# Mutating a minibinder against an HxlR family regulator

The surface covered by the starting binder is mainly one face of a helix, where hydrophobic side chains lie among lysines and glutamates. It belongs to our target, a DNA-binding HxlR family transcriptional regulator from Methanococcus maripaludis.

Target sequence: MILKVLSKKNMKEILELLYKHDELYFSQFLQKLGLNHNTISRVLNELIDLEMVSKREDDTGGHKLSKTYYKITEKGKKVIIFYELESVFEDLKPDQKIVYQIVSK

Starting minibinder, 81 residues: DLRFKAKNYREMLMYLMKTILSLIDKIKAGEKEAEQTVIIKVEDTGDELEVAIRAVYDKDSGKIYTYLSINGGPPIQILPQ

Backbone model:
């Protein structure tokens, strides 16, 4: 379920970007990733539904042009670290996983 | 060295994630470097892994870098903060 969502093509890229920058508005994803608008919008909405990303409107008083800002949540930070660890261990060669009982000093 | 028995790889990854977050918290609290080595037995596969974790504050970038060495292998960097 959550691991399936995290394996979608652009999920890691967007989470990684938010982890690095803490908060971004929508056009910054376009500038930094080179992905199309619909792809970024879909992924951000999925991440919001999963509570890994939160959004806010720039309306702290309602005086300026509205921008939507996206921020990684604490849940999102834990999930991206977990995903990074999964990738590290998934890339291990079989001989790097050999049980120590065969080879001991 | 800490020892941890994990039922499966998922439980091991959760433990390692928590350990990494704990080391990062130490750096944010003022330490320049924090490290922990864990010996993990993964019960459903029989794997035994020595995972050495090191978190380091890099003053030039202002970021915290985390490195893993598995069974004495070369350090692998995970996403810096």
């Amino acid at each position: 379920m959550i691991l399936k969502v995290l394996s979608k093509k652009n999920m890691k890229e967007i989470l990684e970007l938010l982890y690095k920058h803490d908060e971004l508005y929508f056009s910054q994803f376009l500038q930094k990733l080179g992905l199309n608008h619909n792809t970024i919008s879909r992924v951000l909405n999925e991440l919001i539904d999963l509570e890994m990303v939160s959004k806010r409107e720039d309306d702290t008083g309602g005086h300026k042009l509205s921008k939507t800002y996206y921020k990684i949540t604490e849940k999102g930070k834990k999930v991206i670290i977990f995903y990074e660890l999964e990738s590290v261990f998934e890339d291990l060669k079989p001989d790097q996983k050999i049980v120590y009982q065969i080879v001991s000093k | 060295d800490l020892r941890f028995k994990a039922k499966n790889y998922r439980e091991m990854l959760m433990y390692l994630m928590k350990t990494i977050l704990s080391l990062i918290d130490k750096i944010k609290a003022g330490e320049k470097e924090a490290e922990q080595t864990v010996i993990i037995k993964v019960e459903d596969t029989g794997d035994e892994l020595e995972v050495a974790i090191r978190a380091v504050y890099d003053k030039d970038s202002g970021k915290i870098y985390t490195y893993l060495s598995i069974n004495g292998g070369p350090p692998i960097q995970i996403l810096p903060q």

All structures and binding effects here are computed, so experiments might tell a different story. Each round mutates the baseline, the best design so far.

## Round 1: Y9R+M14E+T66V+G73S

Problem: In the binder's helix, Y9 rests on target F89 and M14 on target F82. Strand residue T66 and loop residue G73 have no stable contacts. What follows from changing all four?

Solution: Predicted affinity decreases, and the baseline stays. R9 keeps target F89 and hydrogen-bonds to its backbone, S73 grazes target Q96, and E14 trades target F82 for L3. Lost hydrophobic packing may be the cost, though no mutation is isolated.

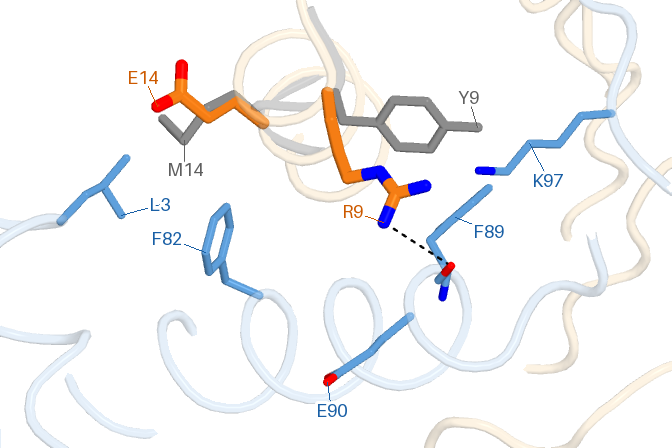
Y9R+M14E near target L3, F82 and F89, with old side chains gray, new ones orange and target residues blue. These views use one predicted model apiece and draw its polar contacts as dashes; the text goes by what most predictions agree on, which may be fewer bonds.

## Round 2: L13W+E48M+I76M+P80Q

Problem: The binder's helical L13 sits among target F82, L85, E86 and F89. Strand residue E48 meets target Y100, while loop residues I76 and P80 touch target V88 and, faintly, Y19. How do the replacements fare?

Solution: Predicted affinity decreases sharply, so none is kept. The binder cannot be placed reliably. Tryptophan may overcrowd position 13, but the other mutations could contribute.

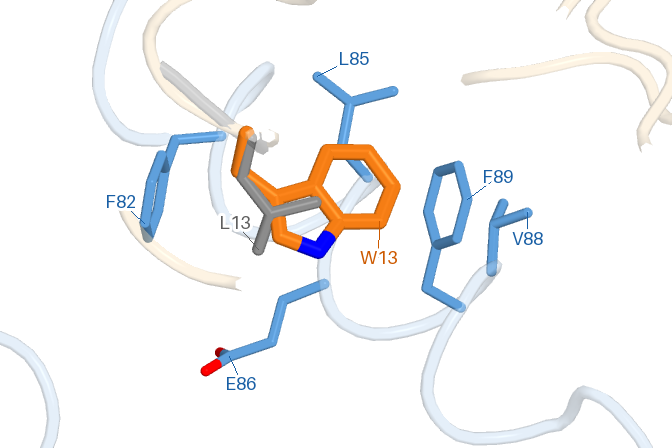
L13W laid onto the earlier pose, near target F82, L85, E86 and F89.

## Round 3: I20P

Problem: I20, in the binder's helix, lies against target I81 and L85. What does proline do here?

Solution: A large decrease in predicted affinity leaves the baseline in place, and the binding arrangement becomes uncertain. Proline lacks the backbone hydrogen-bond donor a helix uses, so it probably distorts the helix as well as losing isoleucine's fit.

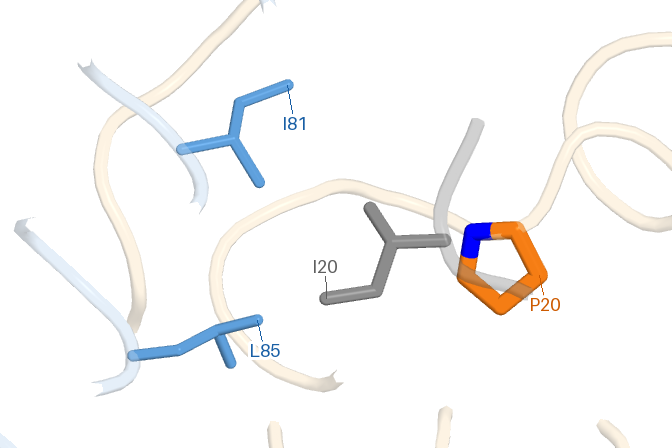
I20P laid onto the earlier pose, beside target I81 and L85.

## Round 4: V42D+L79A

Problem: Binder V42, on a strand, has no lasting contact, and loop residue L79 leans on target Y19. What comes of adding a charge and shortening the leucine?

Solution: Predicted affinity increases, and this becomes the baseline. The binder shifts, with A79 meeting target Y19, I80 and E84 and hydrogen-bonding to E84 through its backbone. D42 touches target I102, and binder D42 and D44 both form salt bridges with target K105. Either a closer loop or the charge pairing could explain the gain.

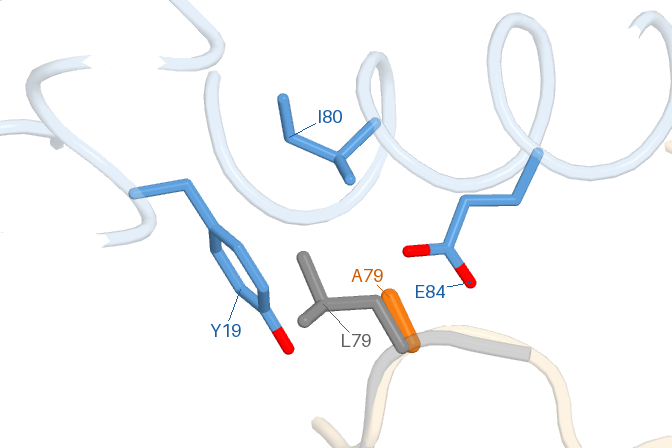
L79A near target Y19, I80 and E84, with the old binder laid onto the new pose.

## Round 5: L68R

Problem: L68, on the binder's fourth strand, only brushes target L85. How does a longer, charged side chain do?

Solution: Predicted affinity decreases steeply, and the mutation is dropped. R68 reaches target V88 in a shifted pose, while binder M14 loses target F82, I70 loses target F89, and D44 loses its salt bridge. The charge probably suits this hydrophobic patch poorly.

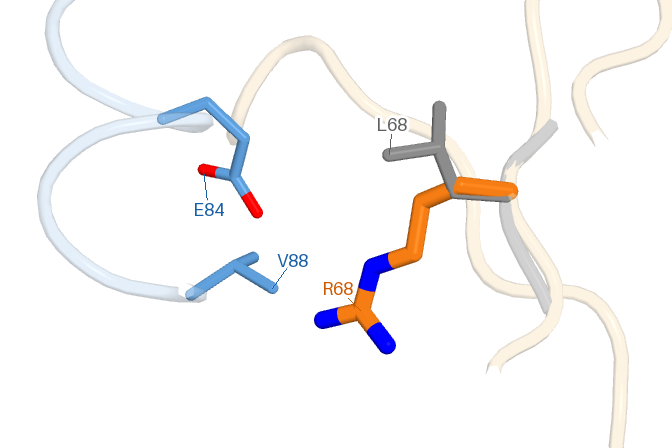
L68R near target E84 and V88, with the old binder laid onto the new pose.

## Round 6: P80D

Problem: Near the binder's end, the backbone of P80 hydrogen-bonds to target Y19. What changes with aspartate?

Solution: The baseline holds, because predicted affinity decreases. D80 adds a hydrogen bond to target Y19, but binder A79 loses its bond to target E84, and binder I78 leaves target I81. Proline's rigidity may help position this loop.

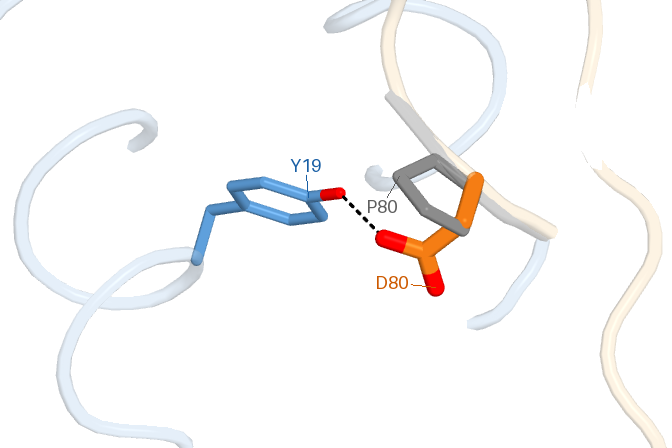
P80D beside target Y19.

## Round 7: M17W

Problem: M17, in the binder's helix, now contacts target F82. What happens with a bulky aromatic there?

Solution: Predicted affinity increases, and W17 joins the baseline. It lies against target K78, I81 and F82 and hydrogen-bonds to the K78 backbone. The broad ring likely fills space that methionine leaves open. Binder K28 also moves away from target K78, perhaps easing repulsion.

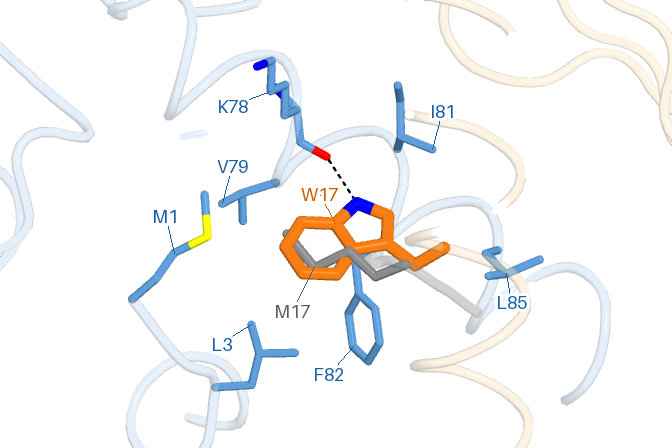
M17W among target K78, I81, F82 and L85.

## Round 8: A79G

Problem: Binder A79 touches target Y19, I80 and E84, with a backbone hydrogen bond to E84. Does its methyl group matter?

Solution: Predicted affinity is about unchanged, and A79 stays. G79 gives up the packing but keeps the hydrogen bond, while binder I78 trades target I81 for L85 and V88. The backbone may count for more than the side chain here.

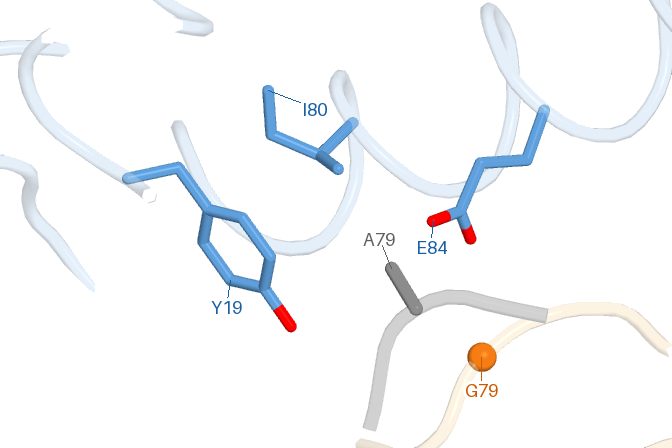
A79G near target Y19, I80 and E84.

## Round 9: D42L

Problem: In the current baseline, binder D42 just grazes target I102. What does a hydrophobic replacement do?

Solution: Predicted affinity holds roughly steady, so D42 remains. The pose shifts and L42 finds no lasting partner, suggesting that the aspartate contributes little at this stage.

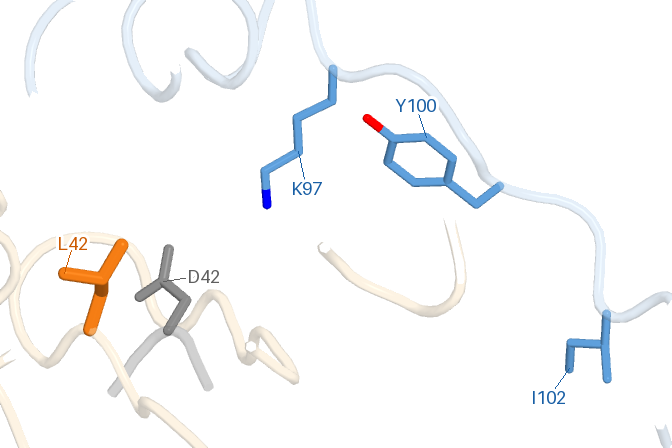
D42L with target K97, Y100 and I102.

## Round 10: Y9M+L13W+I70F+Q77N

Problem: Binder Y9, L13 and strand residue I70 converge on target F89, with I70 also touching target L92. Loop residue Q77 brushes target E84. How does this combination fare?

Solution: There is a large decrease in predicted affinity, and the set is discarded. No dependable pose emerges to explain it. L13W appears in round 2 as well, which raises suspicion without proving it responsible.

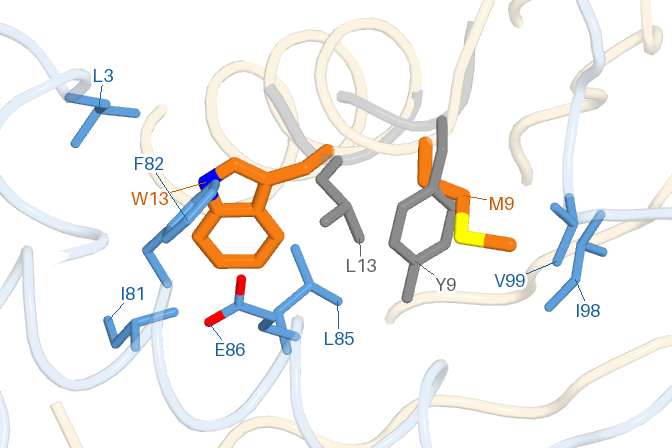
Y9M+L13W laid onto the earlier pose, near target F82, L85 and E86.

## Round 11: L13F+I20L

Problem: Binder L13 and I20 both count target L85 among their contacts. What if both stay hydrophobic but change shape?

Solution: Predicted affinity decreases greatly, and the baseline stands. F13 retains target F82, E86 and F89, and L20 retains target I81, but both lose target L85, as does binder L16. A poorer fit around that leucine is a plausible cause.

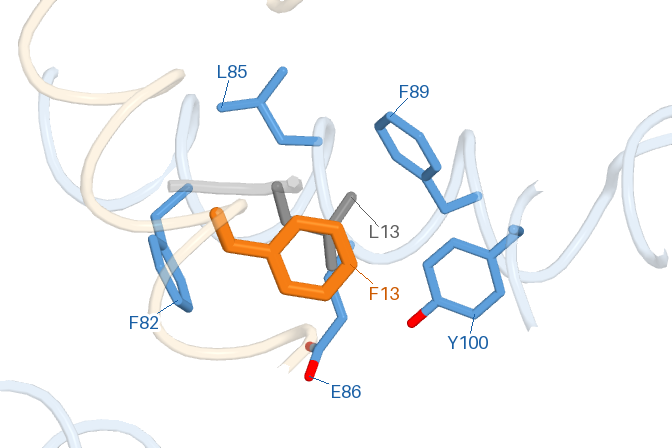
L13F among target F82, L85, E86 and F89.

## Round 12: L13I+D42P+E48D+I76Q

Problem: Binder L13 nestles among target F82, L85, E86 and F89. D42 skims target I102, E48 now has no steady partner, and I76 meets target V88. Where do these mutations lead?

Solution: Predicted affinity hardly moves, and nothing is carried forward. Despite a shifted pose, I13 keeps leucine's partners and Q76 still meets target V88, while P42 and D48 make no stable contact. Isoleucine probably fits because it matches leucine in size.

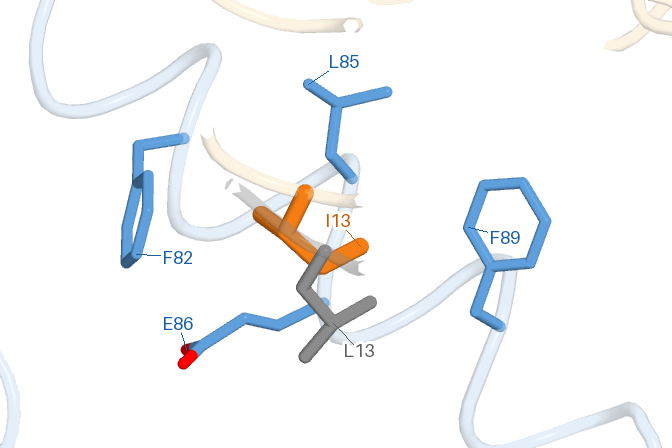
L13I among target F82, L85, E86 and F89.

## Round 13: A6G+I20Y

Problem: A6, on the binder's first strand, has no regular contact, while I20 bridges target I81 and L85. What comes of shrinking one and enlarging the other?

Solution: The pair is rejected, as predicted affinity decreases sharply. The binder shifts and G6 gains a backbone hydrogen bond with target Y100, but Y20 holds only target I81. As in round 11, binder L16 also loses target L85, so tyrosine may disturb the packing between the helices.

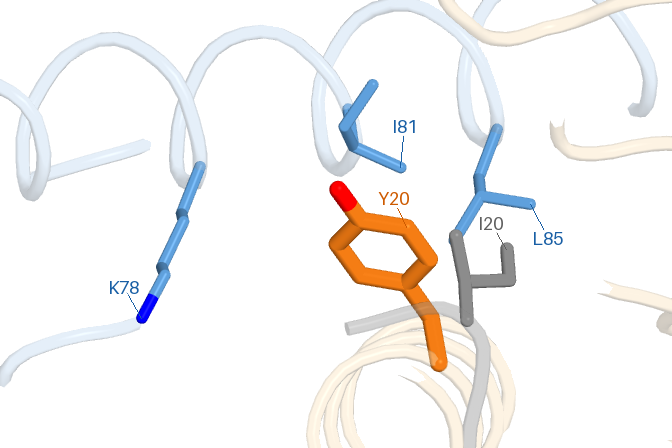
I20Y near target K78, I81 and L85.

## Round 14: M14R+I24V

Problem: Along the binder's helix, M14 now touches target L3, and I24 lightly meets target I81. What do arginine and valine bring?

Solution: Predicted affinity decreases steeply, and neither is retained. Without a trustworthy pose, contacts cannot explain why. Together with round 1, this hints that position 14 disfavors charge, though neither round tests that alone.

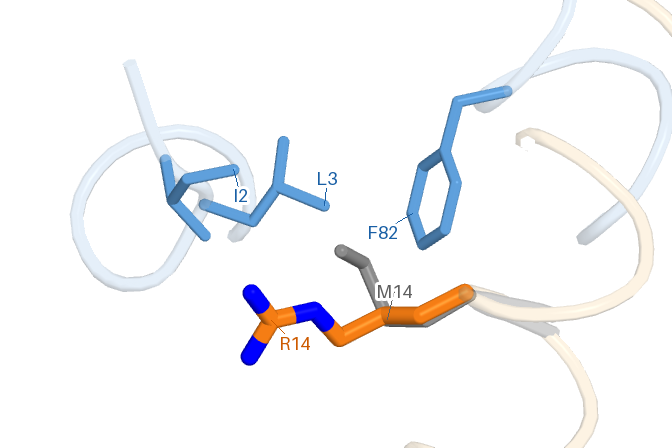
M14R laid onto the earlier pose, near target I2, L3 and F82.

## Round 15: K7L+E48T

Problem: Neither the binder's loop residue K7 nor its strand residue E48 consistently touches the target. Does removing their charges matter?

Solution: Predicted affinity stays about level, and the baseline is unchanged. In a shifted pose, binder L7, L2 and F4 reach target Y100, V103 and Q101, respectively. Binder I70 loses target L92 and A79 loses its packing against target E84, possibly offsetting those gains.

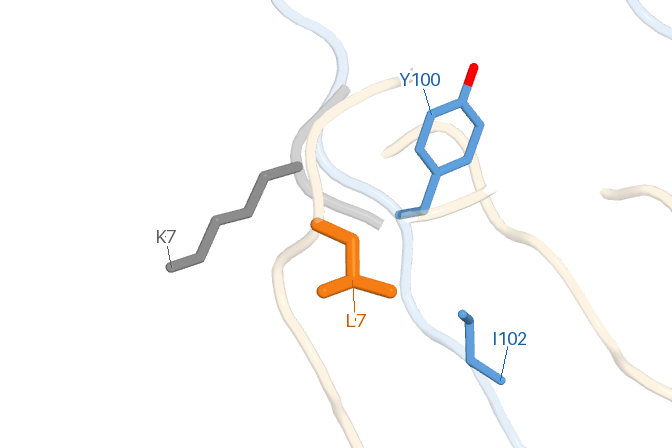
K7L near target Y100 and I102, with the old binder laid onto the new pose.

## Round 16: R3L+D42E+D44I+E48M

Problem: Binder strand residues R3 and E48 and loop residue D44 lack stable contacts, and D42 grazes target I102. What if the first three turn hydrophobic and the aspartate lengthens?

Solution: Predicted affinity increases, giving a new baseline. Binder L3 meets target V103 and E42 lies against target I98 and Y100, while I44 and M48 have no steady partners. The pose shifts, and binder F4 and A6 form backbone hydrogen bonds with target I102 and Y100. This strand pairing may outweigh some lost packing on the target's helix, but no single mutation can take the credit.

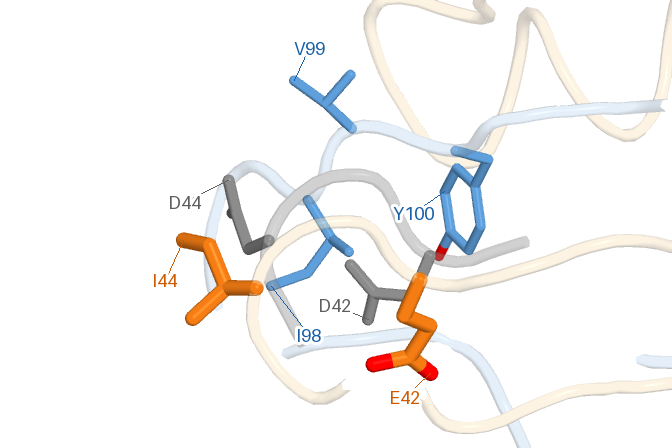
D42E+D44I near target I98, V99 and Y100, with the old binder laid onto the new pose.

## The resulting design

The best design comes from round 16. It carries R3L+M17W+V42E+D44I+E48M+L79A relative to the start, with far higher predicted affinity and a confidently modelled interface.

Final sequence: DLLFKAKNYREMLMYLWKTILSLIDKIKAGEKEAEQTVIIKEEITGDMLEVAIRAVYDKDSGKIYTYLSINGGPPIQIAPQ

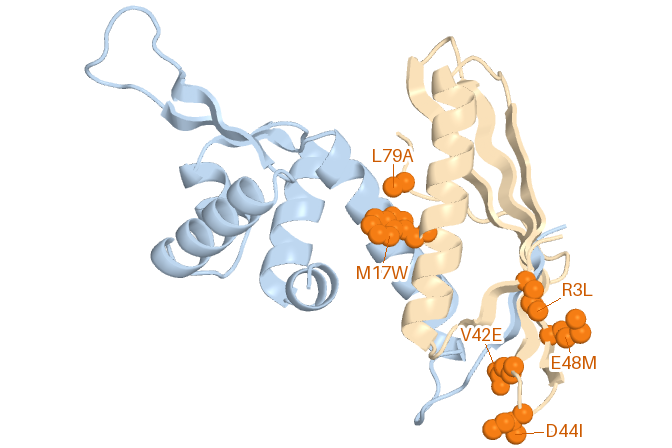
The final complex, with the target pale blue, the binder pale orange and side chains that differ from the start as orange spheres.

## What this target wants

The predictions favor a binder helix closely fitted to target I81, F82, L85 and F89. That means leucine or isoleucine at binder position 13, isoleucine at 20, and tryptophan at 17, the only improvement traced to a single mutation. Binder Y9, L16 and I70 add packing around target F89.

They also favor backbone hydrogen bonds beyond this core. Binder F4, A6, T37, I39, K41 and E43 pair with the target's stretch from V99 to K105. Near target Y19 and E84, the favored binder loop has a small residue at 79 and proline at 80.

The predictions argue against proline at binder position 20, arginine at 68 and aspartate at 80. Aromatics at 13, leucine or tyrosine at 20, and charge at 14 also look unfavorable, though that evidence comes only from combined mutations.